# Substitutions in a minibinder against a halobacterial cupin

The target was a cupin type-1 domain-containing protein from Halobacteria: MATFSTPAIGGADGQAYRFLDTLAYVRVPGTATDGRLSVVDLRMREGHTTPMHVHEDADEAFHVLEGELTAHRPDGTNTVTAGESVVLPRGEPHAVVVESQARAVVSTTPAGFDEFVTAVGEPTDDETVPTEPPSEAAIGRVEELGPEHGISIRGPPPRP

The starting design was a minibinder of 71 residues: SNLPASPEEFERIKKEARKVYRKHLGKILSPEEIEEEFEYIIEELKKAGLSPKELRRQLQDRLASFFNPTG

In silico complex, binder last:
């Protein structure tokens, strides 16, 4: 009969990616869950922002482990700190603004965001949180690959 | 190299940047939305008294922020 013993994936030995202007690790790849779930560990500098954008095909949850971030949704804003979580439903525009240097675990269902991270990001041995903007090459990959990963840009980052 | 852009330099850089913004954002925003955001960014940067080099860099960084969907 099948065993339920499954090796740990991602842990401290996982591959770091320079993912745009963040440091990211894929902790649970979609391949480990038959495409049902992925988990990405993100480290983000103070002042990091996303544009207003949509994940067309997956629900997303940020589980904050360190620092503070604000999710901007059409219904309003949610500021969350360590131990708190926010859900960013598929099909709904959202942006994230990092208020203080933060670490969050980002779960998506179904999987796919993990593949966006590895397709756009660059493997790195430098595990410091980036402070520089995304490389021109990484921006080009977002323009090319965003739509096929169900990511639609809808507007600028939130204004202060 | 750190002197603020002259009015003539600023307008030249603004004109160049507008074309780049329209090129990249035209796939995702209406012309009206692009112009509104571009003018907002320009007014913000004008107050900062930036050199030509810094102005170009900031305009590039602000454009890049539209292509940063990290979650």
């Amino acid at each position: 009969m099948a065993t339920f013993s499954t090796p740990a994936i991602g842990g401290a030995d996982g591959q770091a990616y320079r993912f745009l202007d963040t440091l990211a690790y894929v902790r649970v790849p979609g391949t480990a869950t038959d495409g049902r779930l992925s988990v990405v560990d993100l480290r983000m500098r103070e002042g990091h922002t996303t544009p207003m954008h949509v994940h067309e095909d997956a629900d997303e949850a940020f589980h904050v482990l360190e620092g503070e971030l604000t999710a901007h949704r059409p219904d309003g804003t949610n500021t969350v700190t360590a131990g708190e979580s926010v859900v960013l439903p598929r099909g709904e525009p959202h942006a994230v603004v990092v208020e203080s240097q933060a670490r969050a675990v980002v779960s998506t269902t179904p999987a796919g965001f993990d593949e966006f991270v590895t397709a756009v990001g660059e493997p790195t041995d430098d595990e410091t949180v980036p402070t520089e903007p995304p490389s021109e090459a990484a921006i080009g990959r977002v323009e090319e690959l965003g739509p096929e990963h169900g990511i639609s840009i809808r507007g600028p980052p939130p204004r202060p | 190299s750190n002197l603020p852009a002259s009015p003539e330099e600023f307008e030249r850089i603004k004109k160049e940047a507008r074309k780049v913004y329209r090129k990249h954002l035209g796939k995702i925003l209406s012309p009206e939305e692009i112009e509104e955001e571009f003018e907002y960014i320009i007014e913000e940067l004008k107050k900062a008294g930036l050199s030509p080099k810094e102005l170009r860099r900031q305009l590039q960084d602000r454009l890049a922020s539209f292509f940063n969907p990290t979650g």

At the outset, the binder's C-terminal tail reached into a site lined by the target's His53, His55 and His94 and by hydrophobic residues such as Phe116 and Ile151. Binder helices 1 and 3 met the target helix bearing Ile139 and Glu143, while helices 2 and 3 lay against the target's proline-rich end, around Pro156 and Arg159. All structures and binding outcomes here were computed, and none came from an assay.

## 1. Tyrosine in place of Asp61

Relative to the starting design, tyrosine in place of Asp61 gave a better predicted binder. On helix 3, the aspartate had touched only the target's Pro133. Tyrosine kept that contact, spread onto target Asp21, Arg45 and Glu132, and hydrogen-bonded to the backbone of Thr131. An uncharged ring probably suited this partly acidic patch better than a short carboxylate. On helix 1, binder Lys23 gained a salt bridge, and His24 a hydrogen bond and packing, with target Glu136. This mutant became the working design.

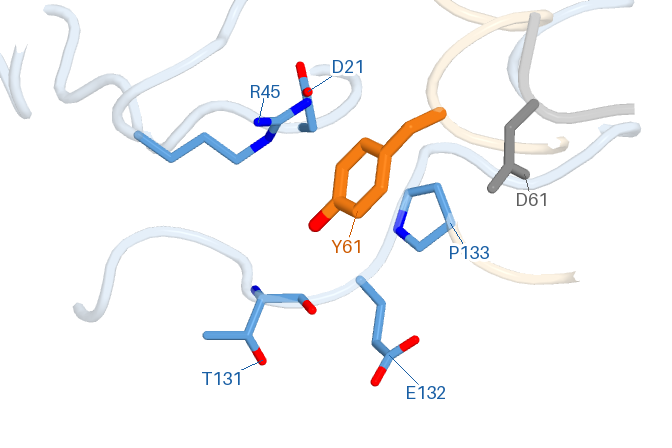
Tyrosine (orange) in place of Asp61 (gray), with target Asp21, Arg45, Thr131, Glu132 and Pro133 in blue. Throughout, dashed lines are the polar contacts of just the one model drawn; the description keeps to bonds found in a majority of the models.

## 2. Lysine in place of Arg18

With lysine in place of Arg18, predicted binding was probably indistinguishable from that of the working design. Neither side chain made a steady target contact from this helix 1 position, and arginine stayed.

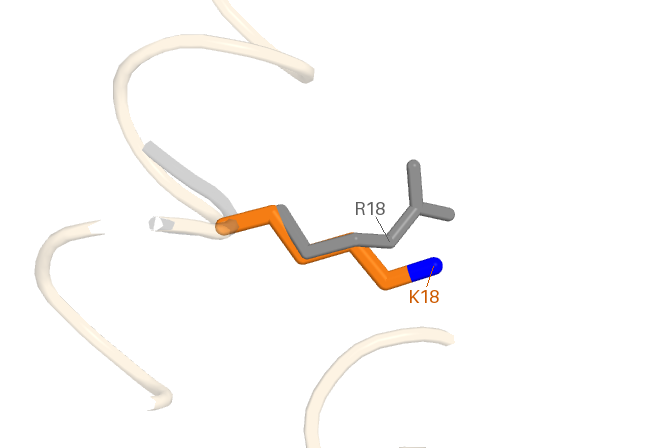
Lysine in place of Arg18, with no target residue near enough to draw.

## 3. Phenylalanine in place of Gln60

The computed effect of phenylalanine in place of Gln60 was unfavorable for binding. The ring lay against target Pro133, Glu136 and Ile139 but could not replace glutamine's hydrogen bond to the Pro134 backbone. Binder Lys23 and His24 also let go of target Glu136. The added packing apparently did not repay these polar losses, and glutamine was retained.

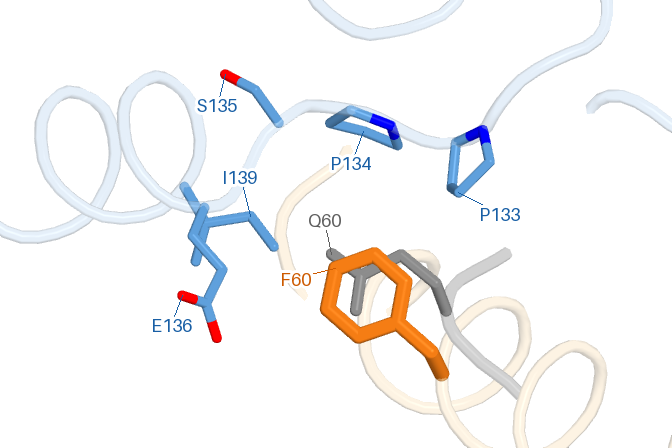
Phenylalanine in place of Gln60, beside target Pro133, Pro134, Glu136 and Ile139.

## 4. Lysine in place of Glu37

Where lysine stood in place of Glu37, predicted affinity was preserved. This helix 2 position still touched target Pro156 but lost its salt bridge to Arg159, which also parted from binder Tyr40. Either those contacts mattered little, or new ones, such as binder Arg62 against target Pro160, compensated. The substitution was not kept.

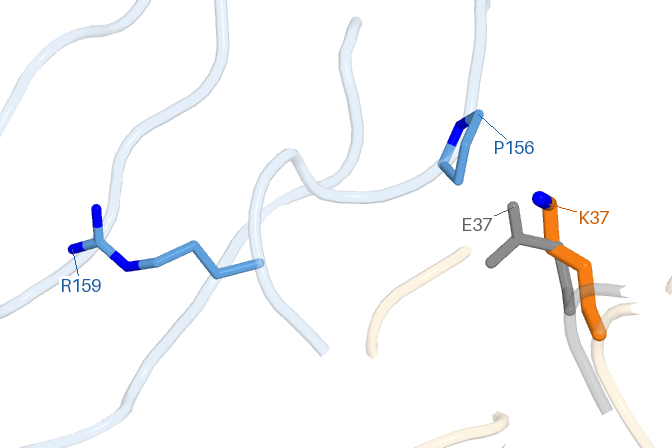
Lysine in place of Glu37, with target Pro156 and Arg159.

## 5. Arginine in place of Ala64

Compared with the working design, arginine in place of Ala64 made a poorer predicted binder. It kept alanine's contacts with target Pro134 and Ile139 and added a hydrogen bond to the Pro134 backbone, but binder Lys23 and His24 lost target Glu136. The long cationic side chain may have displaced them, and alanine stayed.

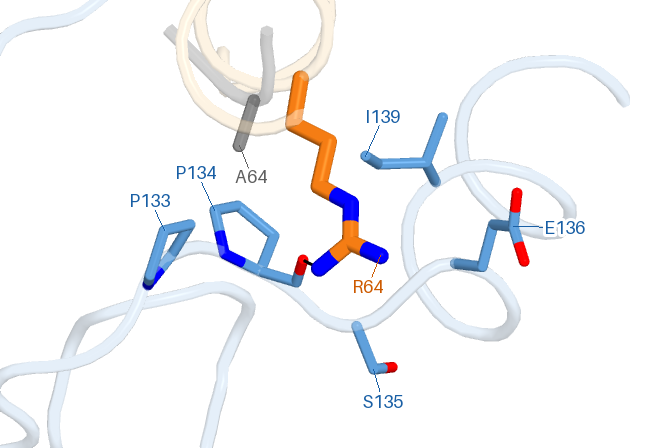
Arginine in place of Ala64, near target Pro133, Pro134, Glu136 and Ile139.

## 6. Alanine in place of Phe66

Alanine in place of Phe66 was predicted to leave binding about as tight as before. The ring had rested on target Pro156 and Pro157, which alanine only grazed. Binder Leu29 came into contact with target Pro156, perhaps making up the difference. The working design kept phenylalanine.

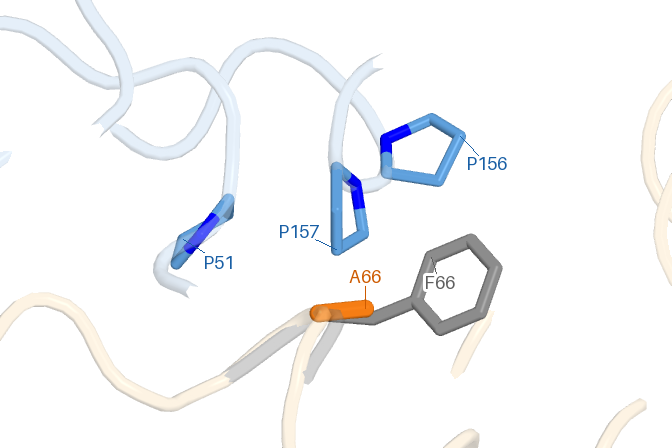
Alanine in place of Phe66, with target Pro51, Pro156 and Pro157.

## 7. Valine in place of Gly71

Valine in place of Gly71 was neutral for modelled binding. The terminal backbone still hydrogen-bonded to target His53, His55 and His94, and the new side chain reached target Phe62 and Val96. Meanwhile, binder Asn68 traded its hydrogen bond to the target's Thr49 backbone for contact with His48. Gains and losses may have cancelled, and glycine remained.

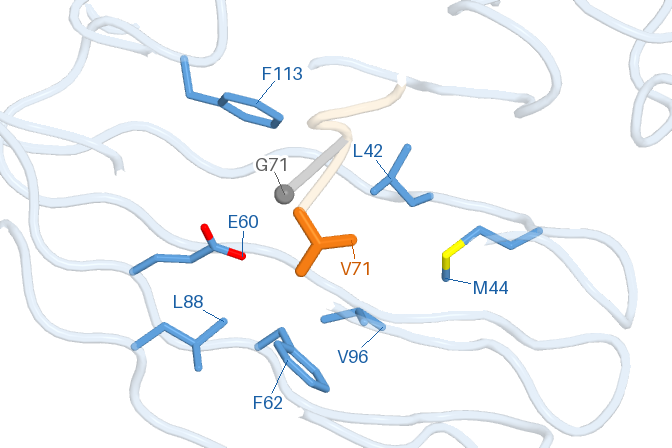
Valine in place of Gly71, among target residues including Leu42, Glu60, Phe62, Val96 and Phe113.

## 8. Arginine in place of Lys27

With arginine in place of Lys27, predicted affinity fell sharply. Lysine had lain against target Glu143 and formed a salt bridge with it, whereas arginine found no steady partner. Binder His24 also lost its hydrogen bond to target Glu143 and its contact with Ile139, and binder Arg62 approached the like-charged target Arg159. Positive charge alone was apparently insufficient without lysine's fit, so the mutant was dropped.

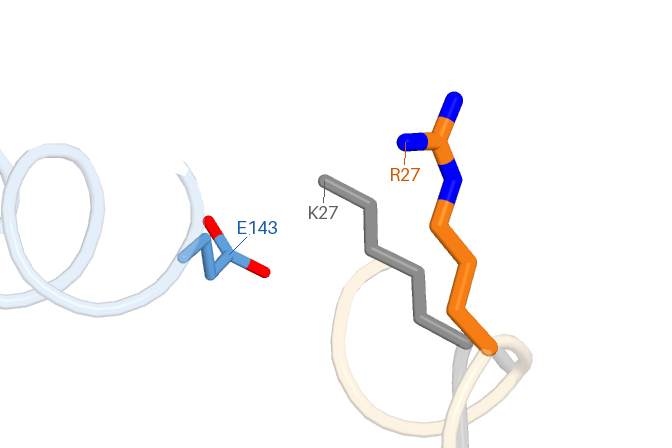
Arginine in place of Lys27, with target Glu143.

## 9. Alanine in place of Leu63

Relative to the working design, alanine in place of Leu63 made a far poorer predicted binder. Leucine had leaned on target Ile139, which the methyl group no longer steadily reached, and binder Lys23 and His24 again lost target Glu136. Leucine, which was retained, probably both covered a hydrophobic spot and helped position helix 1.

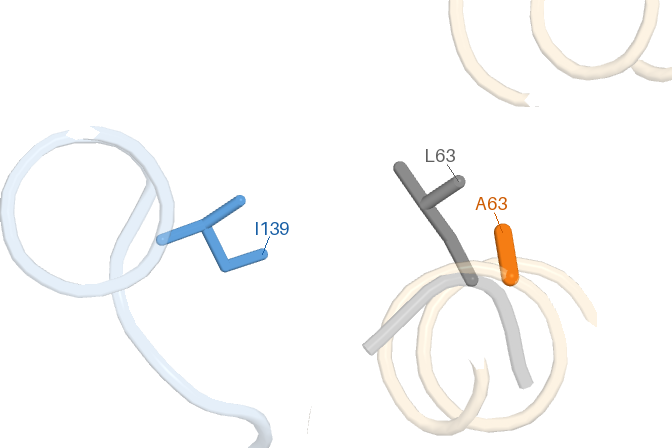
Alanine in place of Leu63, with target Ile139.

## 10. Leucine in place of Glu36

The mutant with leucine in place of Glu36 was expected to bind much like the working design. Glutamate had only brushed target Arg159 and leucine made no lasting contact, so little seemed at stake. It was not carried forward.

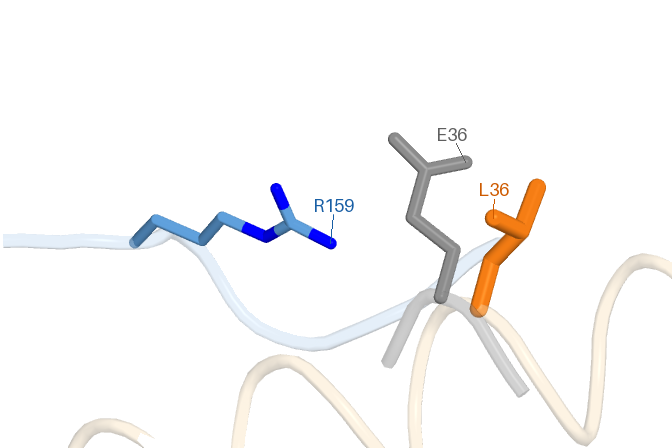
Leucine in place of Glu36, with target Arg159.

## 11. Leucine in place of Pro69

The predicted effect of leucine in place of Pro69 was favorable for binding. This tail residue kept proline's contacts with target His53, Phe116, Val142, Ile151 and Ile153 and added Pro51, probably filling the largely hydrophobic pocket more completely. Binder Phe67 gained target Ile153, and binder Val20 gained target Glu136. Some contacts went, including the hydrogen bond from binder Asn68 to target Asp21. This mutant, still carrying Tyr61, became the working design.

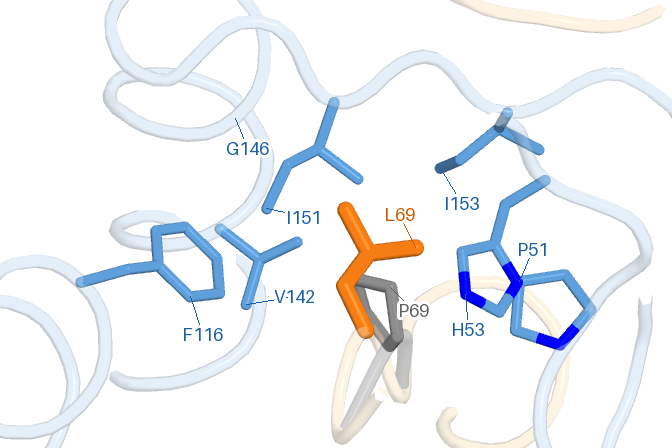
Leucine in place of Pro69, among target Pro51, His53, Phe116, Val142, Ile151 and Ile153.

## 12. Alanine in place of Glu37

With alanine in place of Glu37, computed affinity held level. Contact with target Pro156 and the salt bridge to Arg159 disappeared, although binder Glu36 took over the bridge. As with lysine here, the glutamate looked dispensable, but it stayed in the working design.

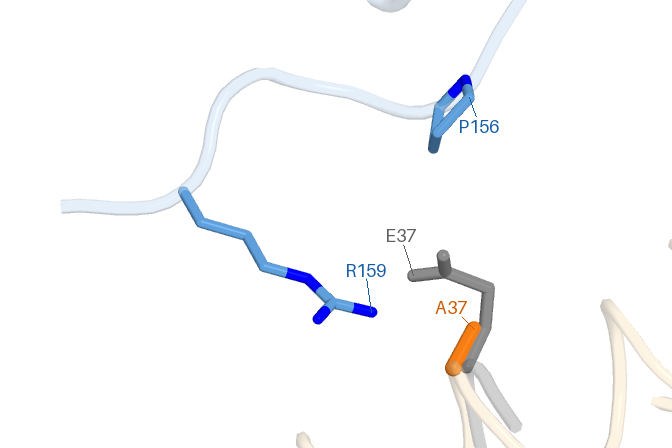
Alanine in place of Glu37, with target Pro156 and Arg159.

## 13. Isoleucine in place of Val20

Against the working design, isoleucine in place of Val20 gave an equivalent predicted binder. Though larger, it only skimmed target Glu136, where valine had been in steady contact. That contact seemed to contribute little, and valine remained.

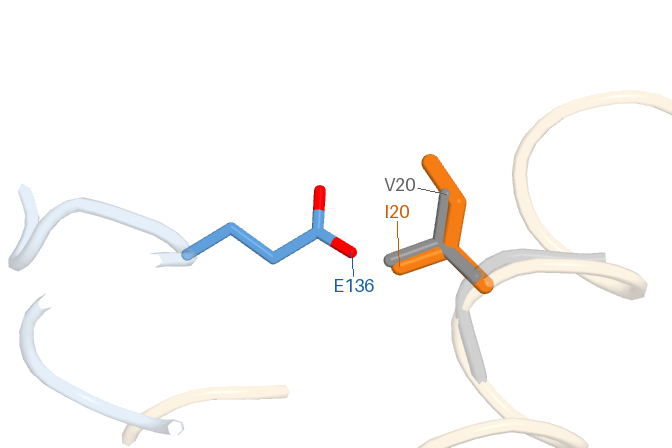
Isoleucine in place of Val20, with target Glu136.

## 14. Tryptophan in place of Phe66

With tryptophan in place of Phe66, modelled binding was probably no tighter or looser. The indole added target Ile153 and Gly155 to the existing proline contacts, while binder Glu37 left target Pro156. Since alanine had also been tolerated, bulk here appeared unimportant. Tryptophan was not adopted.

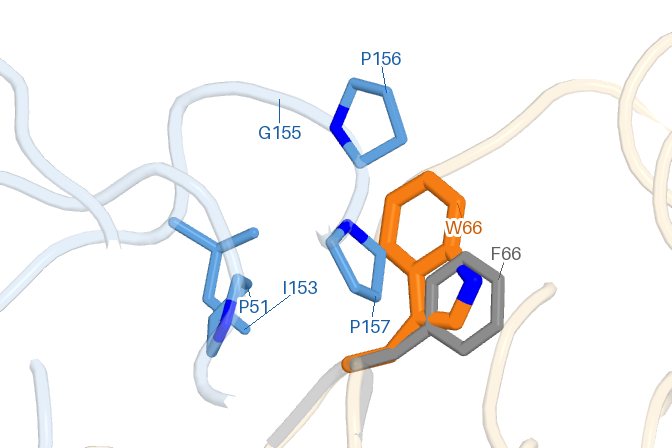
Tryptophan in place of Phe66, beside target Pro51, Ile153, Gly155, Pro156 and Pro157.

## 15. Arginine in place of Phe67

Arginine in place of Phe67 was unfavorable for predicted binding. It still touched target Ile139 and Ile153 and formed salt bridges with Glu136 and Glu143, but binder Val20, Lys23 and His24 lost interactions with target Glu136. Arginine may have competed with helix 1 for that carboxylate while covering the isoleucines less well. Phenylalanine stayed.

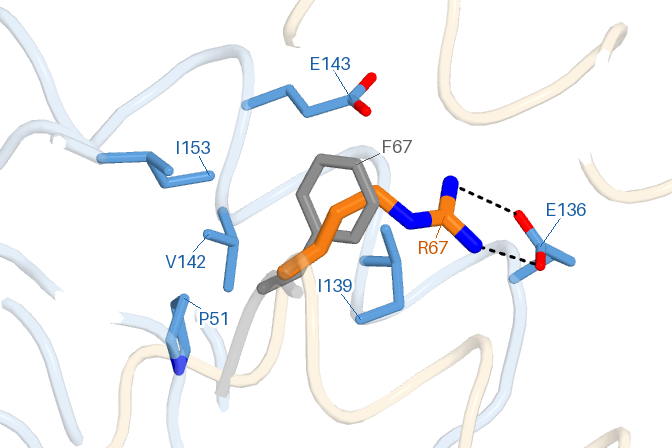
Arginine in place of Phe67, near target Glu136, Ile139, Glu143 and Ile153.

## 16. Arginine in place of Val20

Where arginine stood in place of Val20, expected affinity was preserved. It lay against target Glu136 without forming a salt bridge. Binder Lys23 lost its own bridge to that glutamate, and binder His24 lost some packing but kept its hydrogen bonds, hinting that those bonds mattered more. The substitution was not kept.

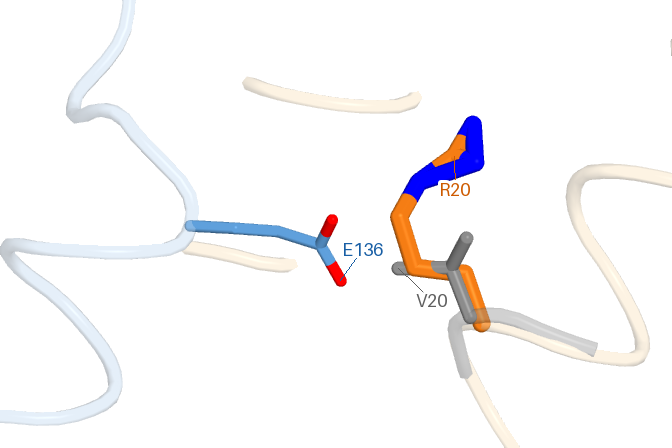
Arginine in place of Val20, with target Glu136.

## 17. Phenylalanine in place of Tyr40

Relative to the working design, phenylalanine in place of Tyr40 made an equivalent predicted binder. Either ring rested against target Arg159, suggesting that the hydroxyl added little. Tyrosine remained.

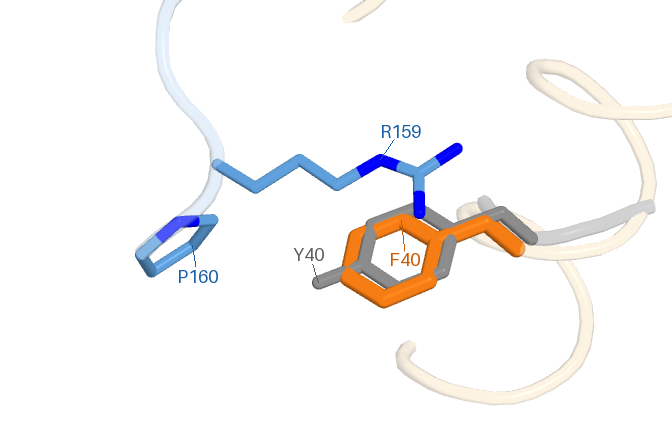
Phenylalanine in place of Tyr40, with target Arg159 and Pro160.

## The final design and what the target favored

The best design carried tyrosine in place of Asp61 and leucine in place of Pro69. It was predicted to bind far better than the starting design, with a confidently modelled interface.

Its sequence was: SNLPASPEEFERIKKEARKVYRKHLGKILSPEEIEEEFEYIIEELKKAGLSPKELRRQLQYRLASFFNLTG

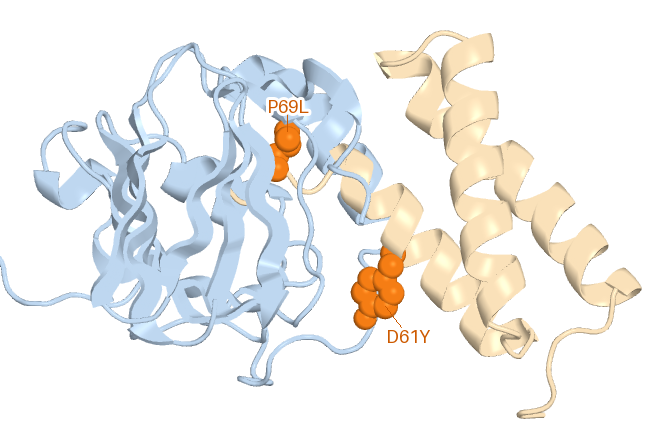
The final complex, with the target pale blue, the binder pale orange, and binder Tyr61 and Leu69 side chains as orange spheres.

The predictions favored a tail with leucine at position 69 in the hydrophobic pocket and a terminal backbone hydrogen-bonded to target His55 and His94. On binder helix 3, they favored Tyr61 across the target's Thr131–Pro133 loop, hydrophobic Leu63 and Phe67 against target Ile139, a hydrogen-bonding glutamine at 60 and a small residue at 64.

On helix 1, they favored binder Lys27 paired with target Glu143, and binder His24 hydrogen-bonded to target Glu136 and Glu143. Every mutant predicted to bind worse had lost a His24 hydrogen bond, although His24 itself was never substituted. Binder positions 18, 20, 36, 37, 40, 66 and 71 tolerated the substitutions tried, without gain. The predictions argued against trimming Leu63 to alanine, placing phenylalanine at 60, or introducing arginine at 27, 64 or 67, despite the nearby target glutamates.